Mutating a minibinder against an AMMECR1 domain protein

Target, an AMMECR1 domain-containing protein from Myxococcia: MSAPAAAAPLGPVERAALLGVARAAVRARLGLGGAPALPAEGPLAAPGGAFVTLRVRGELRGCLGSFAPRGSLAATVAALAAGAATEDPRFPPLRPEELDDLDLHVSIVAPRRPMRDPSELALGRDGVVVELGWHRGALLPQVAVEEGWDAKTFLERTCLKAGLPPGAWRDPQAKVELFAAEEVGPERLDPARPGM

Starting binder, 92 residues: GVEEAKRLFKKIVKAFKEGDLEGLKKALKEMIEVVKAMDDQSFTEEATKEVIKVLKKVEKKAEEEGYTEIAELAKKLRKLFEQNLKNGAPLE

Here is the predicted structure of the unmutated complex.
């Protein structure tokens, strides 16, 4: 039995549109524009969970997310982006002057599901959540790919992220879950490259 | 880390039950600083819900008694944990 299929990856147009929705939502929250236009059709109109991360000059500035979709992916991202800007209690509300240095990142996530066996973990598709007692840790699927980890190493590193011993995922009291994820980040225009 | 937050939570519960206002204020401030220094997805959903439940009680009682600073500290800490409950995975 394969894991539930993730939605097909977004194409470049949909990625740009999703980031545009997030940016417009932040601007609207700060009083600098109207509500974002939400697509009525296509993959951005389908239900989806997401996490929105704001960084200013490379530093974390806000993050808000949900695995449980509560409307279209675009609507969810708009709400999370606005919330990340002004409702993350770790930070004061985002100021308009910070917008020029703001990077928006969106992780599109599927609902978490129990890992019955490590063979279910599809490297590059699945992130891992490990919970034991008060400890929780999670890693996104691209981390394993970037580091060149196999599934066992990925599970061990997720335990370490949680502050647990690397073998904790085997503990009968541990809750190990998988979730498909797709990272959507801002496009960078690189003047040094002939990207003409 | 997680273990220090857990220890401070026990101090909050004890101070609240005993009516120790200075101890409660100190433990709330310390826990806010510990949690702010941590990844917002470090606590299990179960632990997060228990902390939120207790902090709602502290906030309500402090408001009723006019202990404004304690009420605000409890609210701030509760919001930190409510953010953690909303976030299911770290963004790395």
């Amino acid at each position: 039995m394969s894991a539930p299929a993730a939605a097909a990856p977004l194409g470049p147009v949909e990625r740009a549109a999703l980031l545009g929705v997030a940016r417009a939502a932040v601007r609207a929250r700060l009083g600098l524009g109207g509500a974002p236009a939400l697509p009525a059709e296509g993959p951005l109109a389908a239900p989806g969970g997401a996490f929105v991360t704001l960084r200013v000059r490379g530093e974390l500035r806000g993050c808000l997310g949900s695995f449980a979709p509560r409307g279209s992916l675009a609507a969810t991202v708009a709400a999370l982006a606005a919330g990340a800007a002004t409702e993350d209690p770790r930070f004061p509300p985002l100021r308009p002057e910070e917008l020029d240095d703001l990077d928006l990142h969106v992780s599109i996530v599927a609902p978490r599901r129990p890992m019955r066996d490590p063979s279910e973990l599809a490297l590059g598709r699945d992130g891992v959540v490990v919970e034991l007692g008060w400890h929780r840790g999670a890693l996104l699927p691209q981390v394993a790919v970037e580091e060149g980890w196999d599934a066992k190493t990925f599970l061990e590193r997720t335990c370490l992220k949680a502050g647990l011993p690397p073998g904790a995922w085997r503990d009968p009291q541990a809750k190990v879950e998988l979730f498909a994820a797709e990272e959507v980040g801002p496009e960078r225009l690189d003047p040094a490259r002939p990207g003409m | 880390g997680v273990e220090e937050a857990k220890r401070l939570f026990k101090k909050i519960v004890k101070a609240f039950k005993e009516g120790d206002l200075e101890g409660l204020k100190k433990a709330l401030k310390e826990m806010i600083e510990v949690v702010k220094a941590m990844d917002d997805q470090s606590f299990t959903e179960e632990a997060t819900k228990e902390v939120i439940k207790v902090l709602k009680k502290v906030e309500k009682k402090a408001e009723e008694e006019g202990y404004t600073e304690i009420a605000e500290l409890a609210k701030k800490l509760r919001k930190l944990f409510e953010q953690n409950l909303k976030n299911g995975a770290p963004l790395e």

The site has three parts. Binder helices 1 and 3 gather around target W134, while binder S42 and T44 pair with the target backbone at R136 and W134. Binder helix 4 rests against target P89, and the binder's tail lies across target F51, C63, F67 and A138. All structures and verdicts on binding are predictions, untested by experiment.

Each mutant is made from the running best, initially the starting binder, and compared with it.

Problem 1. What does K6→M/K36→W/L80→W do?

Solution. Predicted affinity falls sharply. K6 lay against target W134 and L80 against target P89, while K36 had no stable partner. The mutant cannot be placed reliably, so the contacts single out none of the mutations.

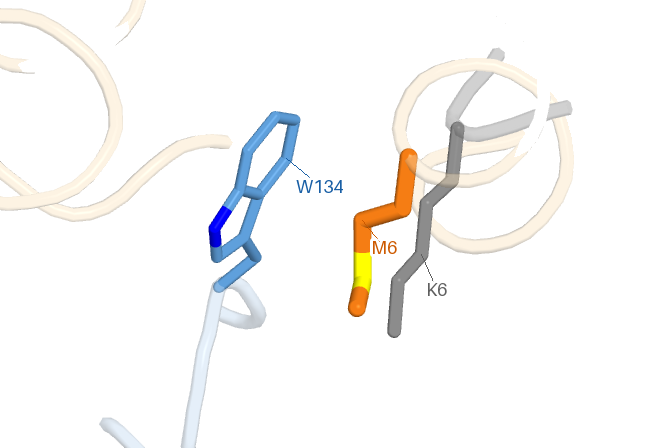
K6→M beside target W134, with the old side chain gray, the new one orange and the target blue. Throughout, dashed lines are the polar contacts of just the one model drawn; the text follows the consensus of the predictions, so the two can differ.

Problem 2. How does T44→K/L80→F fare?

Solution. It is a far poorer predicted binder, with no dependable bound position. T44 touched target E131 and W134 and hydrogen-bonded to the target backbone at G133 and W134. Lysine may fit badly there, but L80→F could also contribute.

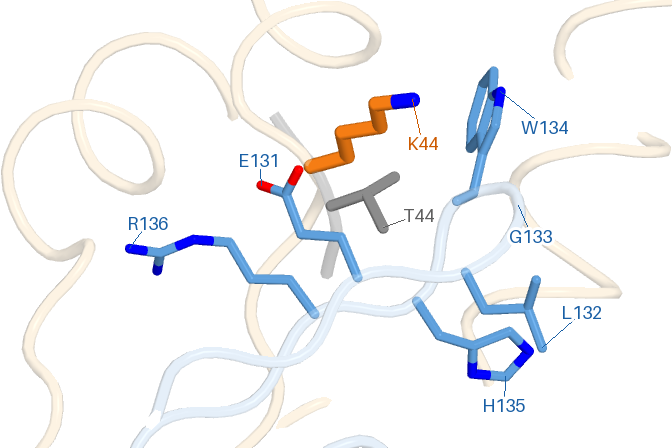
T44→K beside target E131 through R136.

Problem 3. What follows from F9→I/P90→D?

Solution. The mutant is inferior by the score. I9 still touches target W134, but position 90 trades target A138 for A68. Losing either the aromatic ring or proline's restraint on the tail could be responsible.

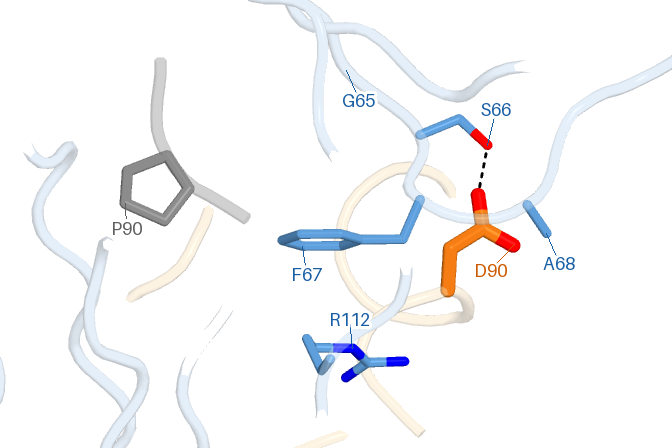
P90→D near target F67, A68 and R112, with the earlier binder laid onto the new pose.

Problem 4. Does K6→R make a difference?

Solution. Predicted affinity holds about level, and K6 stays. Both long, positive side chains lie against target W134, and an added contact between binder E3 and target H135 brings no evident benefit.

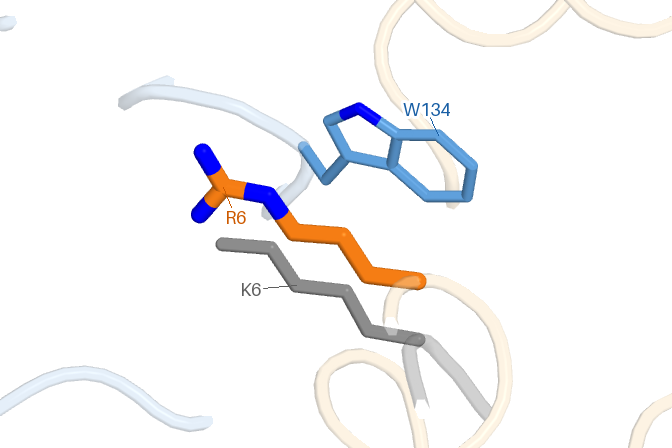
K6→R beside target W134.

Problem 5. What is the effect of T44→E?

Solution. Predicted affinity falls steeply, and no trustworthy pose emerges. This time position 44 is isolated. Glutamate cannot donate threonine's hydrogen bond and would bring negative charge near target E131, either of which may matter.

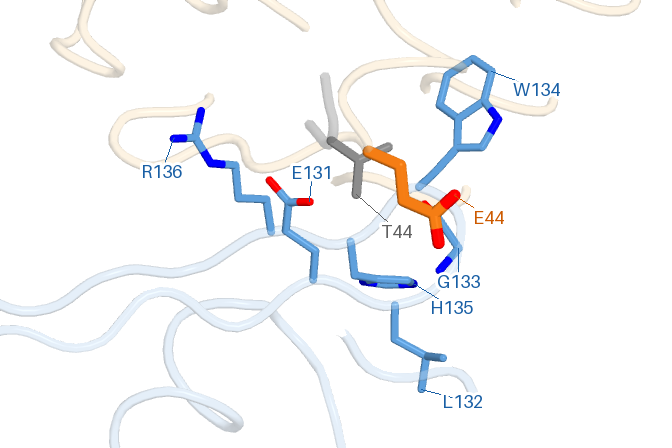
T44→E beside target E131 through R136, with the mutant laid onto the earlier pose.

Problem 6. How does D39→E/T44→S compare?

Solution. It is a better predicted binder and becomes the running best. S44 keeps all of threonine's contacts, which suggests that a small hydroxyl side chain is enough. E39 grazes target L60 and R90, where D39 had no regular contact. The backbone of binder E45 gains a hydrogen bond to target E131, though their negative charges also draw close. Neither mutation can be credited alone.

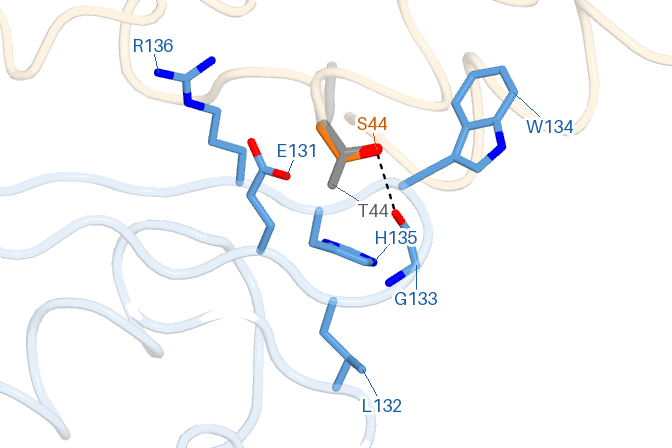
T44→S beside target E131 through R136.

Problem 7. What does E92→H do at the binder's tip?

Solution. The score is much the same, so E92 remains. Glutamate only brushed target R55; H92 instead hydrogen-bonds to target K161 through its backbone, a contact that needs no particular side chain.

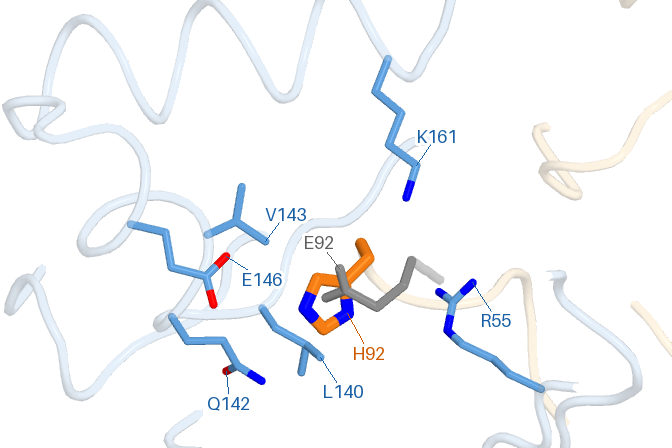
E92→H near target R55, L140 and K161.

Problem 8. What about N87→H/E92→H?

Solution. Predicted affinity is essentially unchanged, and neither mutation is kept. H87 retains contact with target L64 but lacks asparagine's hydrogen bond to the target C63 backbone, and H92 makes only glancing contacts. Binder Q83 exchanges packing against target P89 for a hydrogen bond to the target E87 backbone.

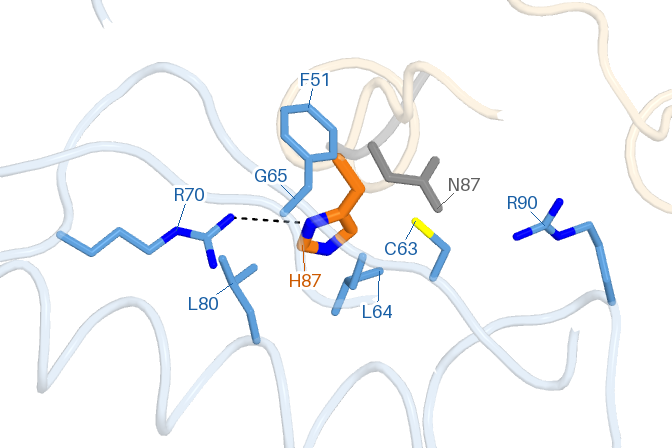
N87→H near target C63, L64 and G65.

Problem 9. How does Q83→Y/A89→I/E92→Y fare?

Solution. This mutant is superior by the score, and all three mutations join the running best. Y83 keeps glutamine's hydrogen bond to the target C63 backbone and its packing against target L64, D88 and P89; it adds target E87 but loses a hydrogen bond to D88. Position 89 moves from target F51 to V129, R136 and A138. Y92, unlike the loosely placed glutamate, covers target L60 and C63 and hydrogen-bonds to target R90 and K161.

Together, the larger side chains probably bury more surface, outweighing a lost salt bridge between binder E45 and target R112.

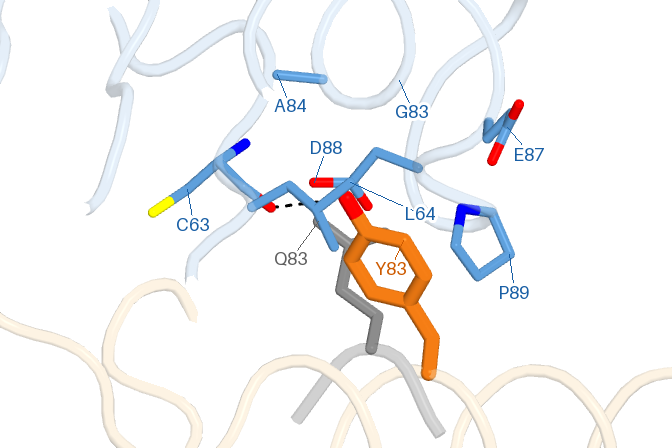
Q83→Y among target C63, L64, E87, D88 and P89.

Problem 10. What comes of E39→Y/Y83→K/I89→L?

Solution. Predicted affinity falls. Position 39 leaves target L60, K83 retains only target E87, and L89 loses target V129. Binder Y92 also lifts off target L60 and C63. New salt bridges from binder E45 to target R112 and R136 apparently cannot replace the lost packing.

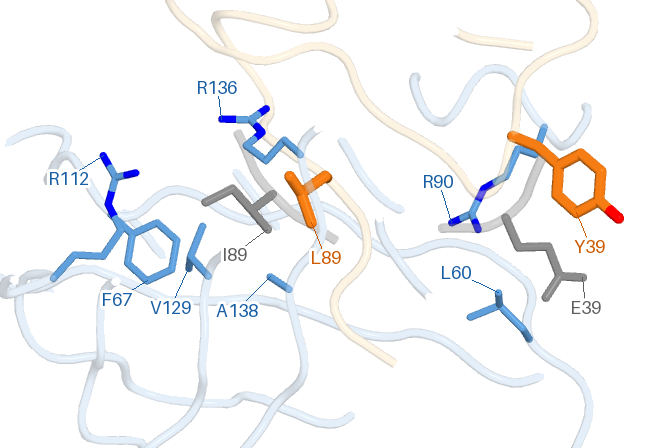
I89→L and E39→Y with target L60, R90, V129, R136 and A138.

Problem 11. Where does K6→I/D40→E/L91→Y stand?

Solution. It is a poorer predicted binder. Positions 6 and 40 keep their partners, target W134 and K161. L91 sat against target F51, L140 and F179, whereas Y91 turns to target T53, L60 and C63. It seems to displace binder Y92, which loses target L60, C63 and R90, though the mutations are not tested separately.

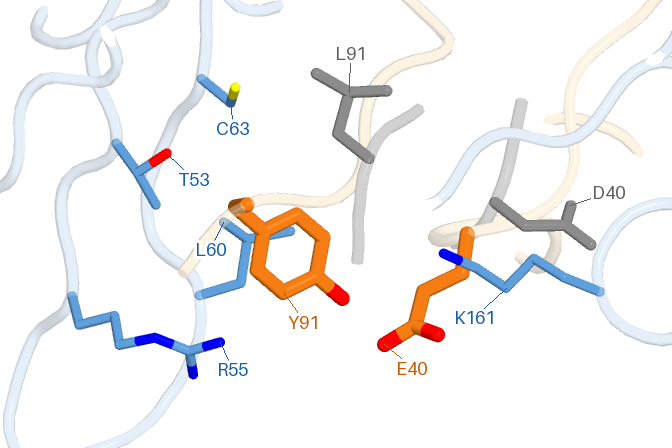
L91→Y and D40→E with target T53, L60, C63 and K161, the earlier binder laid onto the new pose.

Problem 12. What does M38→Q/S42→D/N87→Q do?

Solution. By the score, the mutant is inferior. Position 38 loses a faint contact with target R90, and D42 preserves the backbone pairing with target R136. Q87 only skims the surface where N87 packed against target L64 and hydrogen-bonded to the G65 backbone, so its extra length is one possible cause.

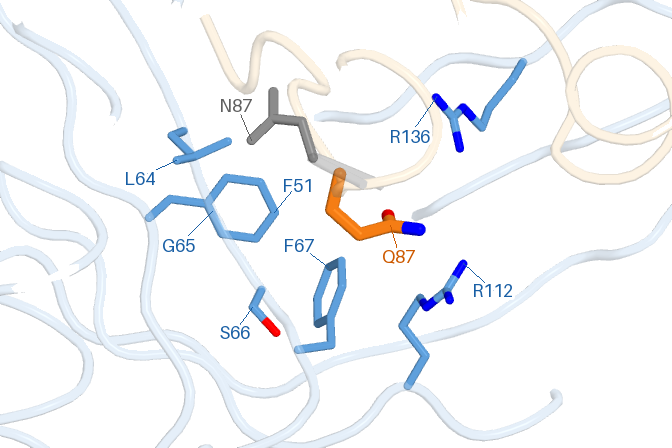
N87→Q near target F51, L64, G65 and S66.

Problem 13. Does Y83→F change anything?

Solution. Predicted affinity falls. The ring still meets target L64, D88 and P89, but the contact with target E87 and the hydrogen bond to the target C63 backbone disappear. Since only a hydroxyl is removed, that bond probably matters.

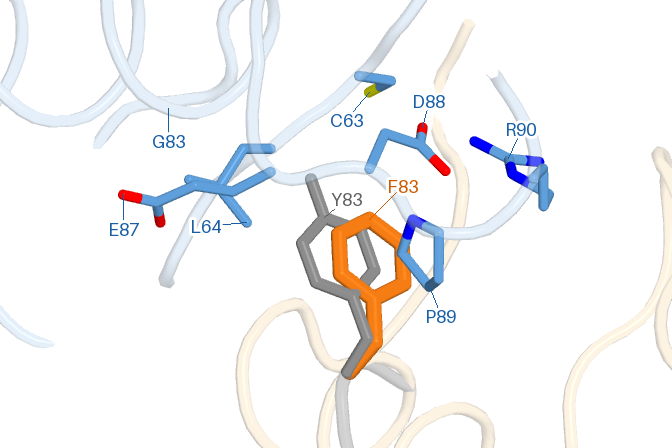
Y83→F among target C63, L64, D88 and P89.

Problem 14. How does L91→P compare?

Solution. The result is a poorer predicted binder. Proline keeps target L140 but misses F51 and F179, and binder Y92 loses its hold on target L60, C63 and R90. Leucine's reach may both fill the hydrophobic patch and position its neighbour.

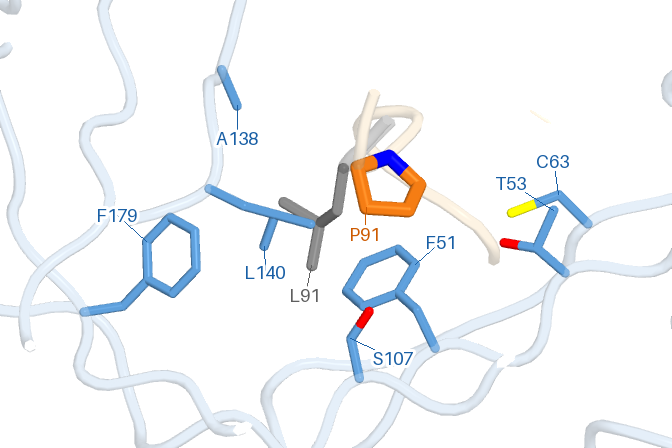
L91→P near target F51, L140 and F179.

Problem 15. What is the effect of L91→S?

Solution. Predicted affinity falls here too. Small, polar serine gives up target F51, L140 and F179 and finds no lasting substitute, supporting the idea that this patch needs a sizeable nonpolar side chain.

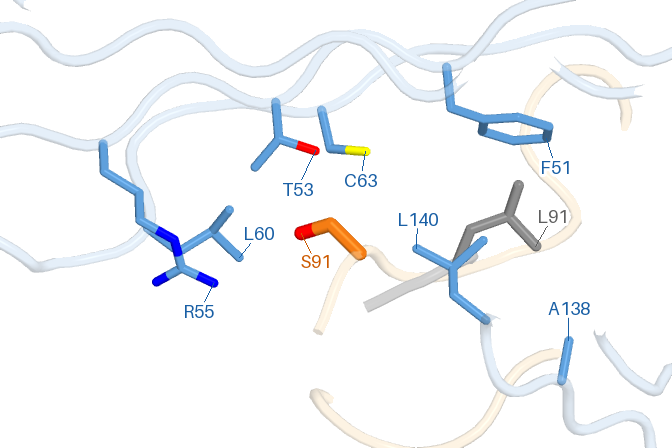
L91→S near target F51, T53 and L140.

Problem 16. What follows from K6→V/L80→P/I89→K?

Solution. The mutant is far inferior by the score. V6 still touches target W134. P80 keeps target P89 but loses R90, and may distort helix 4. K89 abandons isoleucine's packing and puts positive charge near target R90, while binder Y92 loses target L60, C63 and R90. Helix strain and repulsion are both plausible causes.

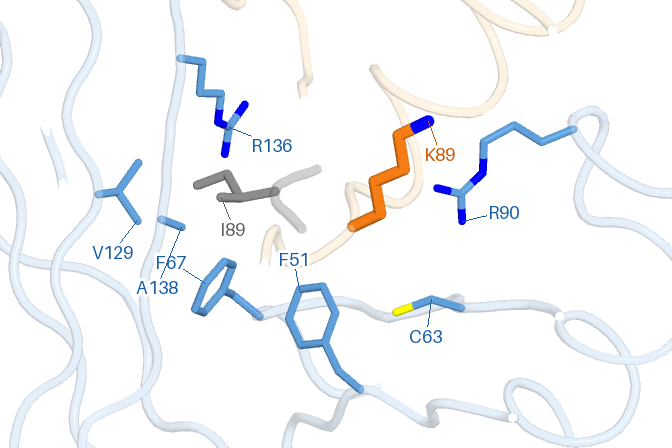
I89→K with target R90, V129, R136 and A138.

Problem 17. How does Y83→N fare?

Solution. Predicted affinity falls a long way. N83 holds none of tyrosine's contacts with target C63, L64 and E87 through P89. Glutamine and phenylalanine both reached this surface, so asparagine is probably too short.

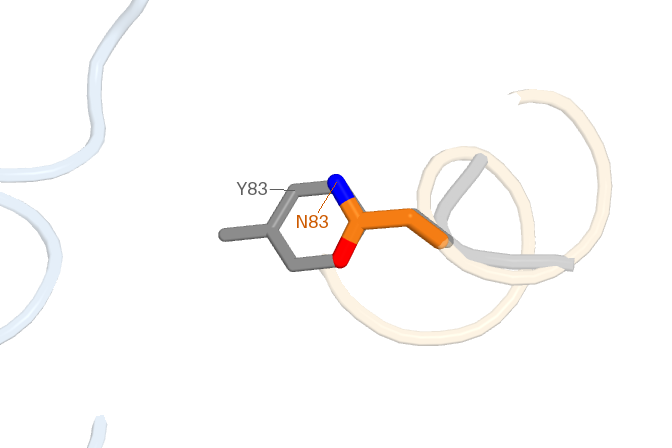
Y83→N, with the earlier binder laid onto the new pose.

Problem 18. What does N87→H do by itself?

Solution. Predicted affinity rises, and the mutant becomes the running best. Like asparagine, H87 touches target L64 and hydrogen-bonds to the G65 backbone, so its own contacts do not explain the gain. Its neighbours may: binder Y83 trades target E87 for packing and a hydrogen bond with target R90, and binder I89 gains target F51. The same mutation brought no gain alongside E92→H in an earlier background, so its value appears to depend on context.

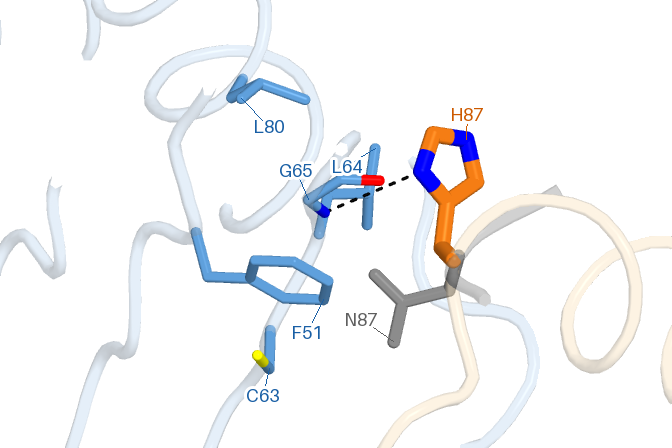
N87→H near target F51, C63, L64 and G65.

The best design overall carries D39→E/T44→S/Q83→Y/N87→H/A89→I/E92→Y and is a far better predicted binder than the start.

Its sequence: GVEEAKRLFKKIVKAFKEGDLEGLKKALKEMIEVVKAMEDQSFSEEATKEVIKVLKKVEKKAEEEGYTEIAELAKKLRKLFEYNLKHGIPLY

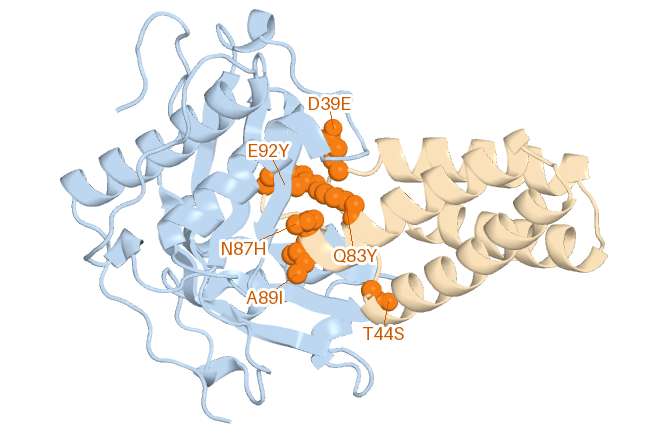
The final complex, with the target pale blue, the binder pale orange and the mutated side chains as orange spheres.

Around target W134, the predictions favor keeping the enclosure formed by binder V2, K6, F9, F43, A47 and V51, with arginine also tolerated at 6. They favor backbone pairing through binder positions 42 and 44, and a small hydroxyl side chain at 44. On helix 4, the preferred residues are tyrosine at 83, which offers both a ring and a hydrogen bond, and, in that setting, histidine at 87. The tail does best with nonpolar isoleucine at 89, leucine at 91 against target F51, L140 and F179, and tyrosine at 92 across target L60 and C63.

The predictions argue against a long, charged side chain at binder position 44, shortening Y83 or removing its hydroxyl, and proline or serine at 91. Replacing binder L80, placing lysine at 89 and enlarging L91 also look unfavorable, though those warnings rest on mutants with several changes at once.